# A nanobody against a Rubrobacteraceae cold-shock protein

The target was a cold-shock protein from Rubrobacteraceae.

Target sequence: MADEPAAAEPEAGPEPGRERGRVKWFDAEKGYGFLVRPTGEDLFVHHSEVEGEASDLGPGGEVEYVVGRNDRGPNARSVRLMQ

Starting nanobody, numbered sequentially along the chain: EVQLVESGGGLVQPGGSLRLSCAASGFTFSDYVMSWVRQAPGKGLEWIGEIFPGGDTYYNPSLKSLVTISRDNSKNTLYLQMNSLRAEDTATYYCTAQEFTETPPTYDMEYWGQGTTVTVSS

Here is the predicted structure of the unmutated complex.
């Protein structure tokens, strides 16, 4: 019998102006890593843009962030690990 | 052969400014994350900040108002501008280089220069 998912709880969407994705990898010693956007594109994240402990960003972790831009393209800002 | 050669150190008065340079060779400079690190006499290493391919900079929060990192890819040169120098900024300043990767790192080589010494003293 398939477990009933927490289906009665609506999945909250991201806050306005924010995007939700997942941690691809993050290396605490190098201080940066990449997220995966809903589009499947990689998105750069620097530890200084992570709210809370950047070392908590493990592969597959769900995150919420603002998409910014630099000369190399988009980056993640104000990154928040979701529970 | 990778080489990083810092220059521009010397004696400076408190409140003064100084610009350090790091000349790089032996790798594709524009593809590397470049960093500045310092070591005061008898102390451990202190990360100052770094500049990524594409120009984004990140700084140690305690130093952010005092330093500016820039790079000139056409000259393979990294710069550190320091302002409002204090005696506690006396240190050997090193530049470092790591290849920027978009895949999980499988290679952990970080290159270091020999350092340039800054002395802040009246």
């Amino acid at each position: 019998m398939a477990d009933e998912p927490a289906a009665a709880e609506p999945e909250a969407g991201p806050e306005p102006g924010r995007e939700r994705g997942r941690v691809k990898w993050f290396d605490a010693e190098k201080g940066y890593g990449f997220l995966v956007r809903p589009t499947g594109e990689d998105l750069f994240v620097h530890h200084s843009e992570v709210e809370g402990e950047a070392s908590d960003l493990g592969p597959g972790g769900e995150v919420e962030y603002v998409v910014g831009r630099n000369d190399r393209g988009p980056n993640a800002r104000s990154v928040r690990l979701m529970q | 052969e990778v080489q990083l050669v810092e220059s521009g150190g010397g004696l400076v008065q408190p409140g003064g400014s100084l610009r350090l340079s790091c000349a790089a060779s032996g790798f594709t400079f524009s593809d590397y994350v470049m960093s500045w690190v310092r070591q005061a006499p008898g102390k451990g290493l202190e990360w100052i900040g770094e500049i990524f391919p594409g120009g984004d900079t990140y700084y140690n929060p305690s130093l952010k108002s005092l330093v500016t990192i820039s790079r000139d890819n056409s000259k393979n040169t990294l710069y550190l501008q320091m302002n409002s120098l204090r005696a506690e900024d006396t240190a050997t300043y090193y530049c470092t280089a790591q290849e920027f990767t978009e895949t999980p790192p499988t290679y952990d080589m970080e290159y270091w220069g020999q350092g340039t010494t800054v002395t802040v003293s009246s």

Every structure and binding outcome described here came from prediction, and none was measured.

## CDR3 at the target's aromatic residues and Lys30

The first variant changed the binder's Thr103 to Glu, at a CDR3 position that only grazed target Trp25. Predicted binding was steady, and the starting design remained the running best. Glutamate grazed the same ring, suggesting that neither side chain contributed much.

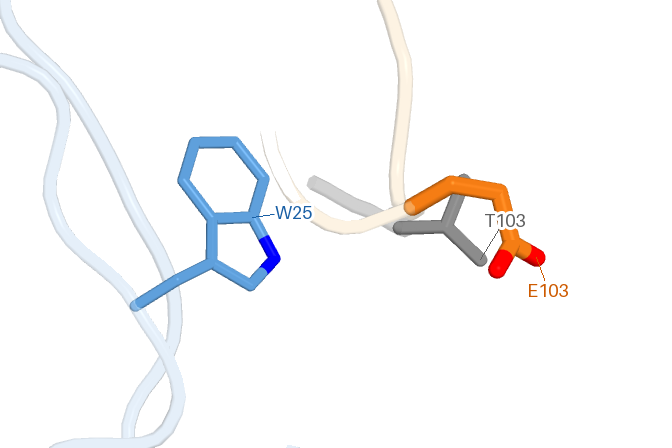
Thr103 to Glu beside target Trp25, with the old side chain in gray, the new one in orange and the target residue in blue. Here and below, any dashes link polar atoms that lie close in one sampled model; the text counts only contacts that most of the models share.

Phe100 to Leu replaced a binder ring that lay against target Tyr32, Phe34, Phe44 and Arg72. Under this substitution, predicted affinity moved downward, and phenylalanine was kept. The variant could not be placed reliably on the target, but leucine may have lacked the broad, flat surface that suits an aromatic cluster.

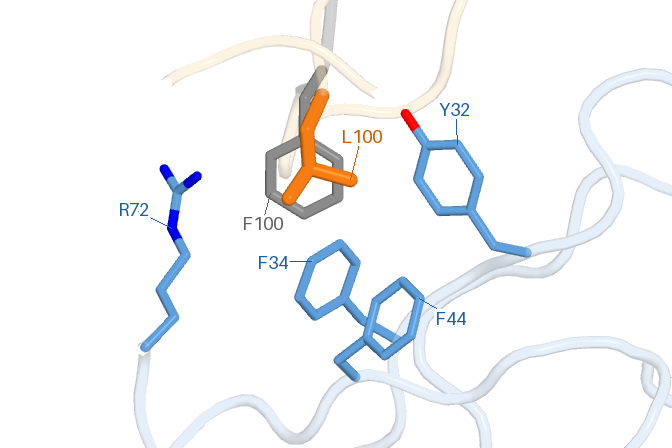
Phe100 to Leu among target Tyr32, Phe34, Phe44 and Arg72.

Gln98 to Asp altered a binder residue in marginal contact with target Lys30. The result was improved predicted binding, and the variant became the running best. Asp98 formed a salt bridge with the lysine, so the gain probably came from turning a loose neutral contact into a charge pair.

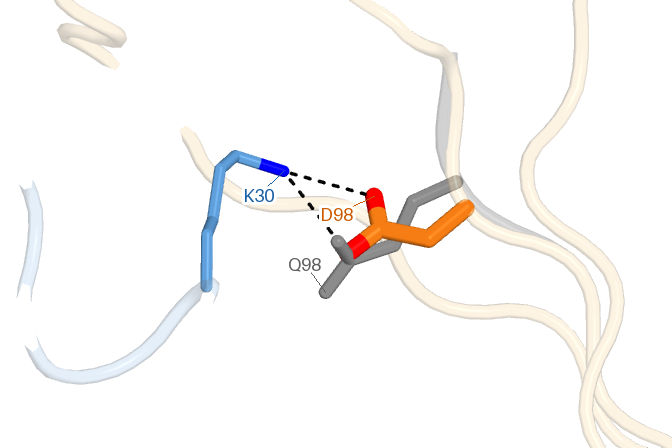
Gln98 to Asp beside target Lys30.

Phe100 to Val put a small, branched side chain where the binder's ring had met target Tyr32, Phe34, Phe44 and Arg72. This variant's computed affinity decreased, and it was set aside. Of those partners, valine reached only Tyr32. Target Arg72 also lost its salbridge partner, binder Glu102, and engaged binder Ser30 and Asp31. The rearranged contacts apparently could not make up for the lost aromatic packing.

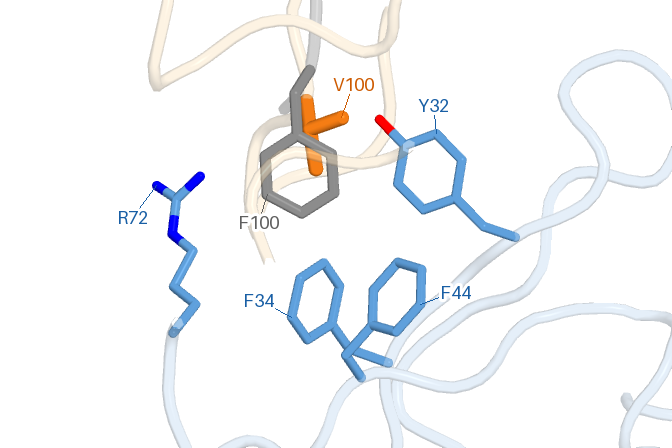
Phe100 to Val among target Tyr32, Phe34, Phe44 and Arg72.

## CDR2 at target His46

Glu50 to Thr shortened a binder side chain that hydrogen-bonded to target His46. The prediction showed a large drop in affinity, so glutamate stayed. No dependable pose emerged, though threonine was plausibly too short to reach the histidine and offered it no carboxylate.

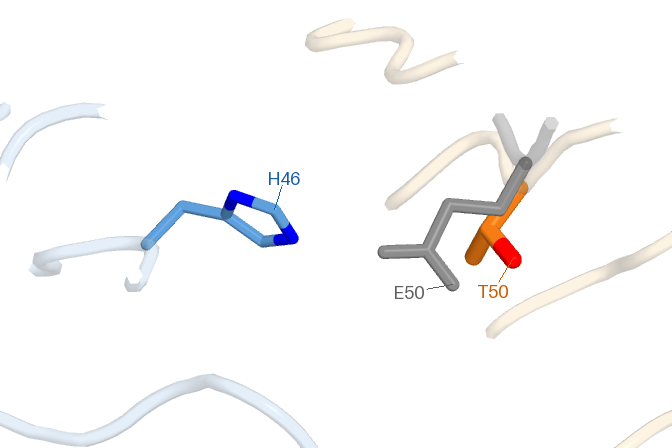
Glu50 to Thr beside target His46.

## CDR3 near target Trp25, Glu29 and Lys30

One variant combined Thr103 to Glu with Glu110 to Lys. The binder's Thr103 had brushed target Trp25, while its Glu110 had no lasting target contact. For the pair, predicted binding was higher, and both substitutions entered the running best. Glu103 still brushed the tryptophan, and Lys110 came just within reach of target Glu29. Because Thr103 to Glu alone had been neutral in the starting design, the charge reversal near an acidic target residue was the likelier cause, although it was never tested separately.

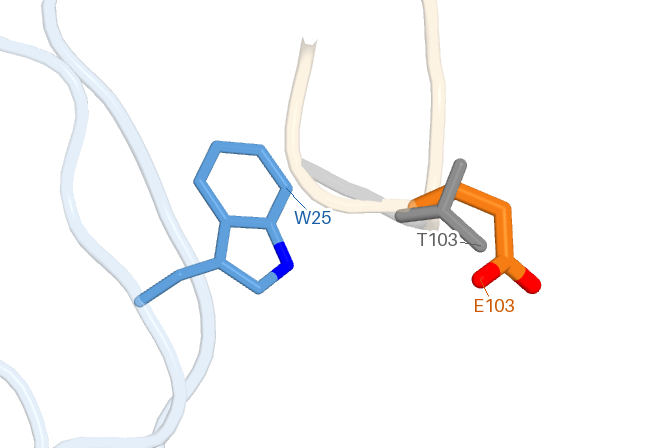
Thr103 to Glu beside target Trp25.

Asp108 to Thr removed a binder carboxylate that sat close to the similarly charged target Glu29. Modelled affinity moved upward, and the substitution was carried forward. Thr108 made only light contact with target Glu29 and Lys30, and binder Glu99 gained a backbone hydrogen bond to that lysine. Relief of charge repulsion was a likely reason, perhaps helped by the new bond.

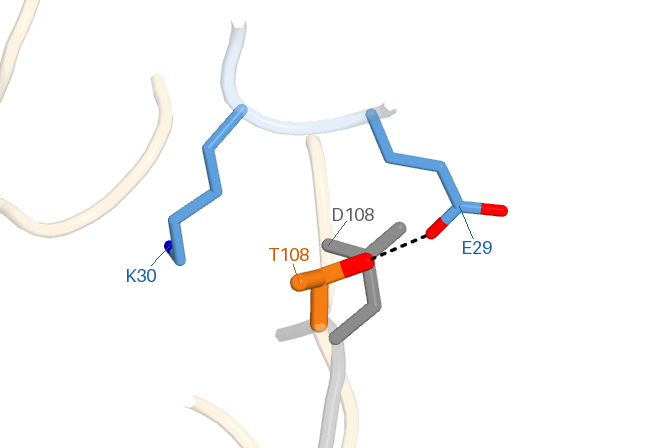
Asp108 to Thr beside target Glu29 and Lys30.

## CDR2 and CDR3 across the target's strands

Phe52 to Ser removed a CDR2 ring that rested on target Tyr32, Phe44 and His46. The outcome was much poorer predicted binding, and the running best stood. The variant had no trustworthy pose, but a small polar serine presumably could not cover three target rings as phenylalanine had.

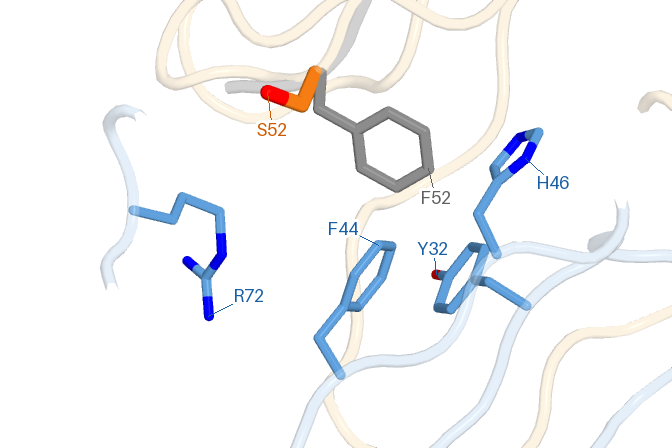
Phe52 to Ser, with the variant laid onto the earlier design's pose, near target Tyr32, Phe44, His46 and Arg72.

Tyr58 to Thr replaced another CDR2 ring, which leaned on target Phe44 and His46 and hydrogen-bonded to target Asn70. The variant's predicted affinity was maintained, and tyrosine was retained. Thr58 hydrogen-bonded to target His46 and His47, while binder Trp47 lost its packing against both and binder Glu50 lost its bond to His46. Meanwhile the binder's Ser30, Asp31 and Pro53 gained contacts with target Arg72, so one set of interactions may have offset another.

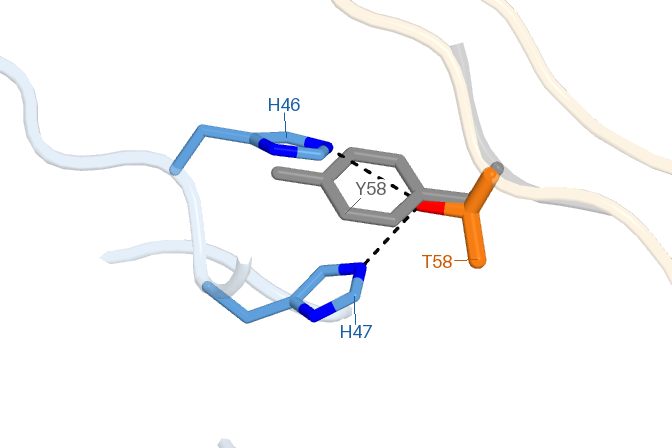
Tyr58 to Thr, with the old binder laid onto the new pose, near target His46 and His47.

Gly54 to Tyr and Phe100 to Ala came together. The binder's glycine had skimmed target Asp71, and its phenylalanine had nestled among target Tyr32, Phe34, Phe44 and Arg72. Predicted affinity went down, and neither substitution was kept. Tyr54 found no stable partner, and Ala100 scarcely reached target Tyr32. Loss of the ring would fit the leucine and valine results, but the two effects could not be separated.

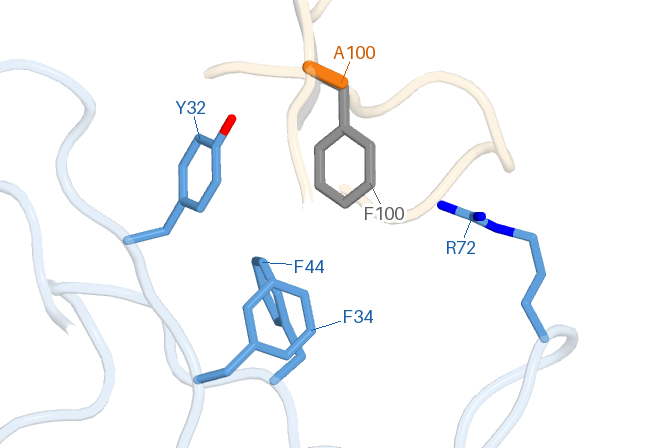
Phe100 to Ala among target Tyr32, Phe34, Phe44 and Arg72.

## The loops around target Trp25 and Asp71

Thr101 to Tyr enlarged a binder residue that lay against target Trp25 and Lys30 and made a backbone hydrogen bond to target Tyr32. Predicted binding was far lower, and threonine stayed. Tyrosine kept those contacts, but the pose shifted, and target Lys30 lost both its hydrogen bond with binder Glu99 and its packing with binder Pro105. The bulky ring probably fitted only by displacing the surrounding loop.

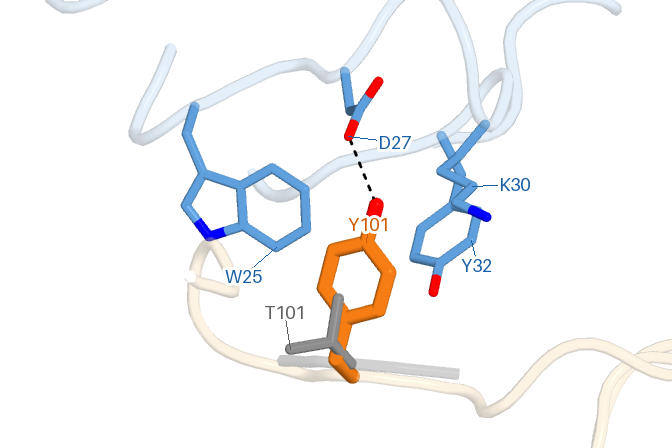
Thr101 to Tyr near target Trp25, Asp27, Lys30 and Tyr32.

Thr106 to Arg added a positive charge at a binder position with no persistent target contact. Computed affinity did not move appreciably, and the running best was unchanged. Arginine found no partner either, suggesting that added charge did little without a target acid in reach.

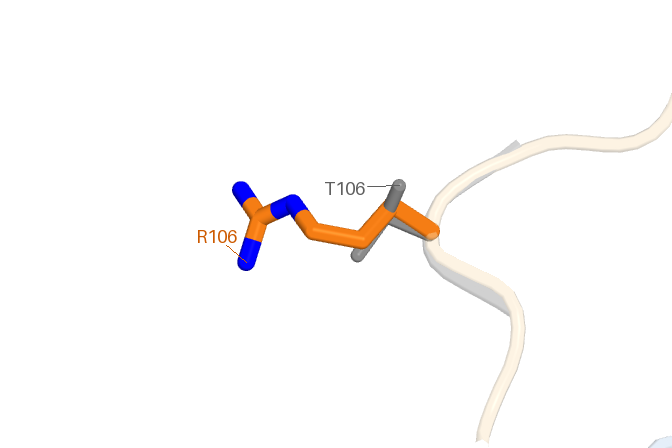
Thr106 to Arg, with no target residue close enough to be drawn.

Gly55 to Phe placed a ring where the binder's CDR2 just touched target Asp71. The net result was essentially unaffected predicted binding, and glycine remained. Phenylalanine made the same slight contact, probably because this polar target loop offered little surface for a ring to cover.

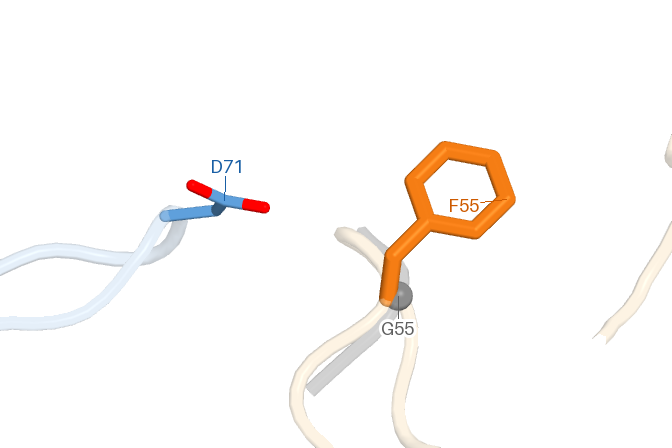
Gly55 to Phe beside target Asp71.

Pro104 to Ser replaced a CDR3 proline that sat against target Trp25. This variant's predicted affinity decreased sharply, and it was not carried forward. No reliable pose was obtained. Proline both stacks well on tryptophan and restricts the backbone, so serine may have cost packing, loop shape or both.

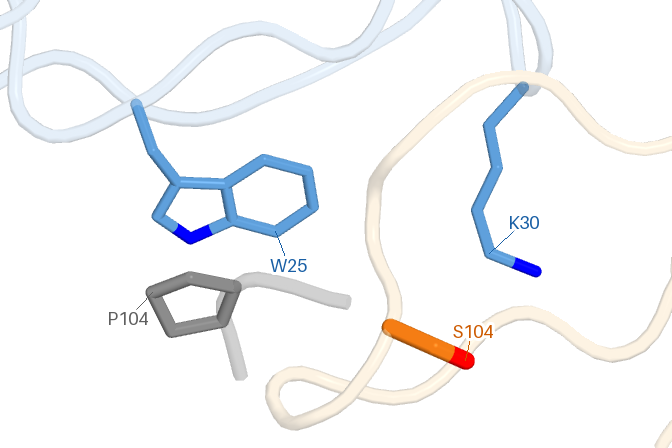
Pro104 to Ser, with the variant laid onto the earlier design's pose, near target Trp25 and Lys30.

## The neighbours of target Arg72

Pro53 to Gln changed a CDR2 proline that had only glancing contact with target Arg72. Predicted affinity stayed level, and the running best kept proline. Glutamine made no sustained target contact, which suggested that the original one had mattered little.

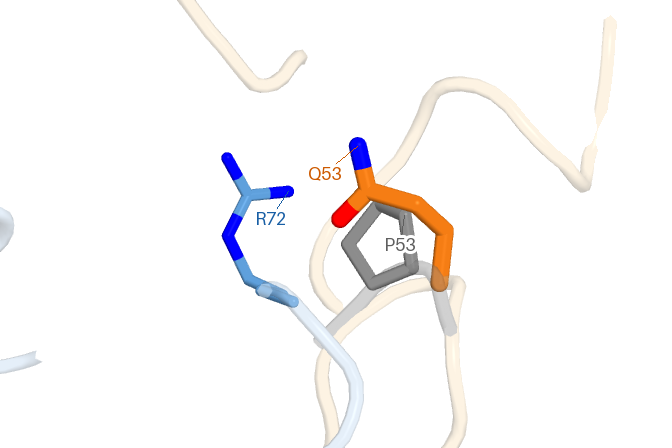
Pro53 to Gln near target Arg72.

Phe100 to Trp enlarged the binder ring lodged against target Tyr32, Phe34, Phe44 and Arg72. Predicted binding was steady, and phenylalanine remained. Tryptophan kept the three aromatic partners but not the arginine, which now met binder Asp56. Set beside the smaller replacements, this suggested that the position needed an aromatic face and gained nothing from a larger one.

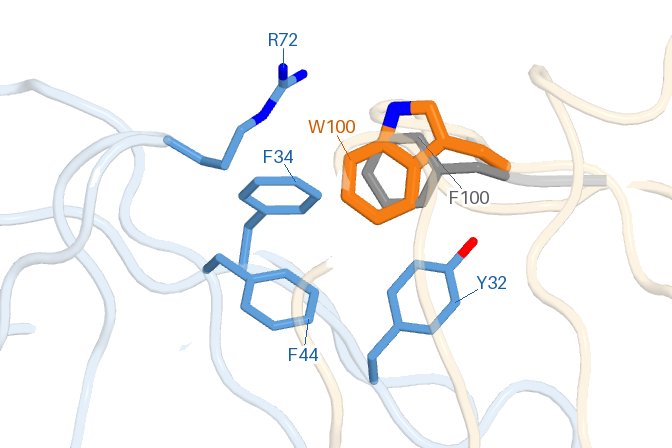
Phe100 to Trp among target Tyr32, Phe34, Phe44 and Arg72.

## The interface as a whole

The best design overall carried Gln98 to Asp, Thr103 to Glu, Asp108 to Thr and Glu110 to Lys. Its predicted binding was far better than that of the starting design, although the modelled interface carried only moderate confidence.

Final sequence: EVQLVESGGGLVQPGGSLRLSCAASGFTFSDYVMSWVRQAPGKGLEWIGEIFPGGDTYYNPSLKSLVTISRDNSKNTLYLQMNSLRAEDTATYYCTADEFTEEPPTYTMKYWGQGTTVTVSS

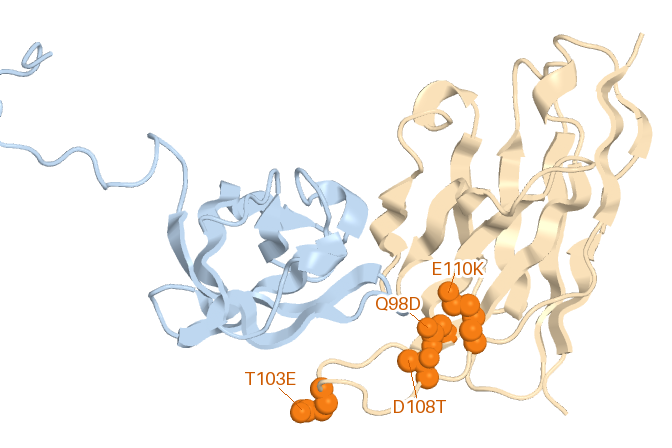
The whole final complex, with the target in pale blue, the binder in pale orange and the side chains that differ from the start as orange spheres.

The predictions favored a binder that covered the target's exposed rings. That meant phenylalanine at binder position 52 and phenylalanine or tryptophan at 100, together facing target Tyr32, Phe34, Phe44 and His46. It also meant proline at 104 against target Trp25, a compact threonine at 101, and glutamate at 50 within reach of target His46. The binder's Trp47, Asp56, Glu99, Glu102 and Pro105 made contacts too, but were never varied.

Around target Glu29 and Lys30, the predictions favored complementary charge: an acid at binder position 98, a neutral residue at 108 and probably a base at 110. The substitutions tried singly at binder positions 53, 55, 58, 103 and 106 made little difference. The changes to avoid, by these predictions, were removing the ring at 52, 100 or 104, shortening Glu50 to a neutral residue, crowding position 101 and leaving an acid beside target Glu29.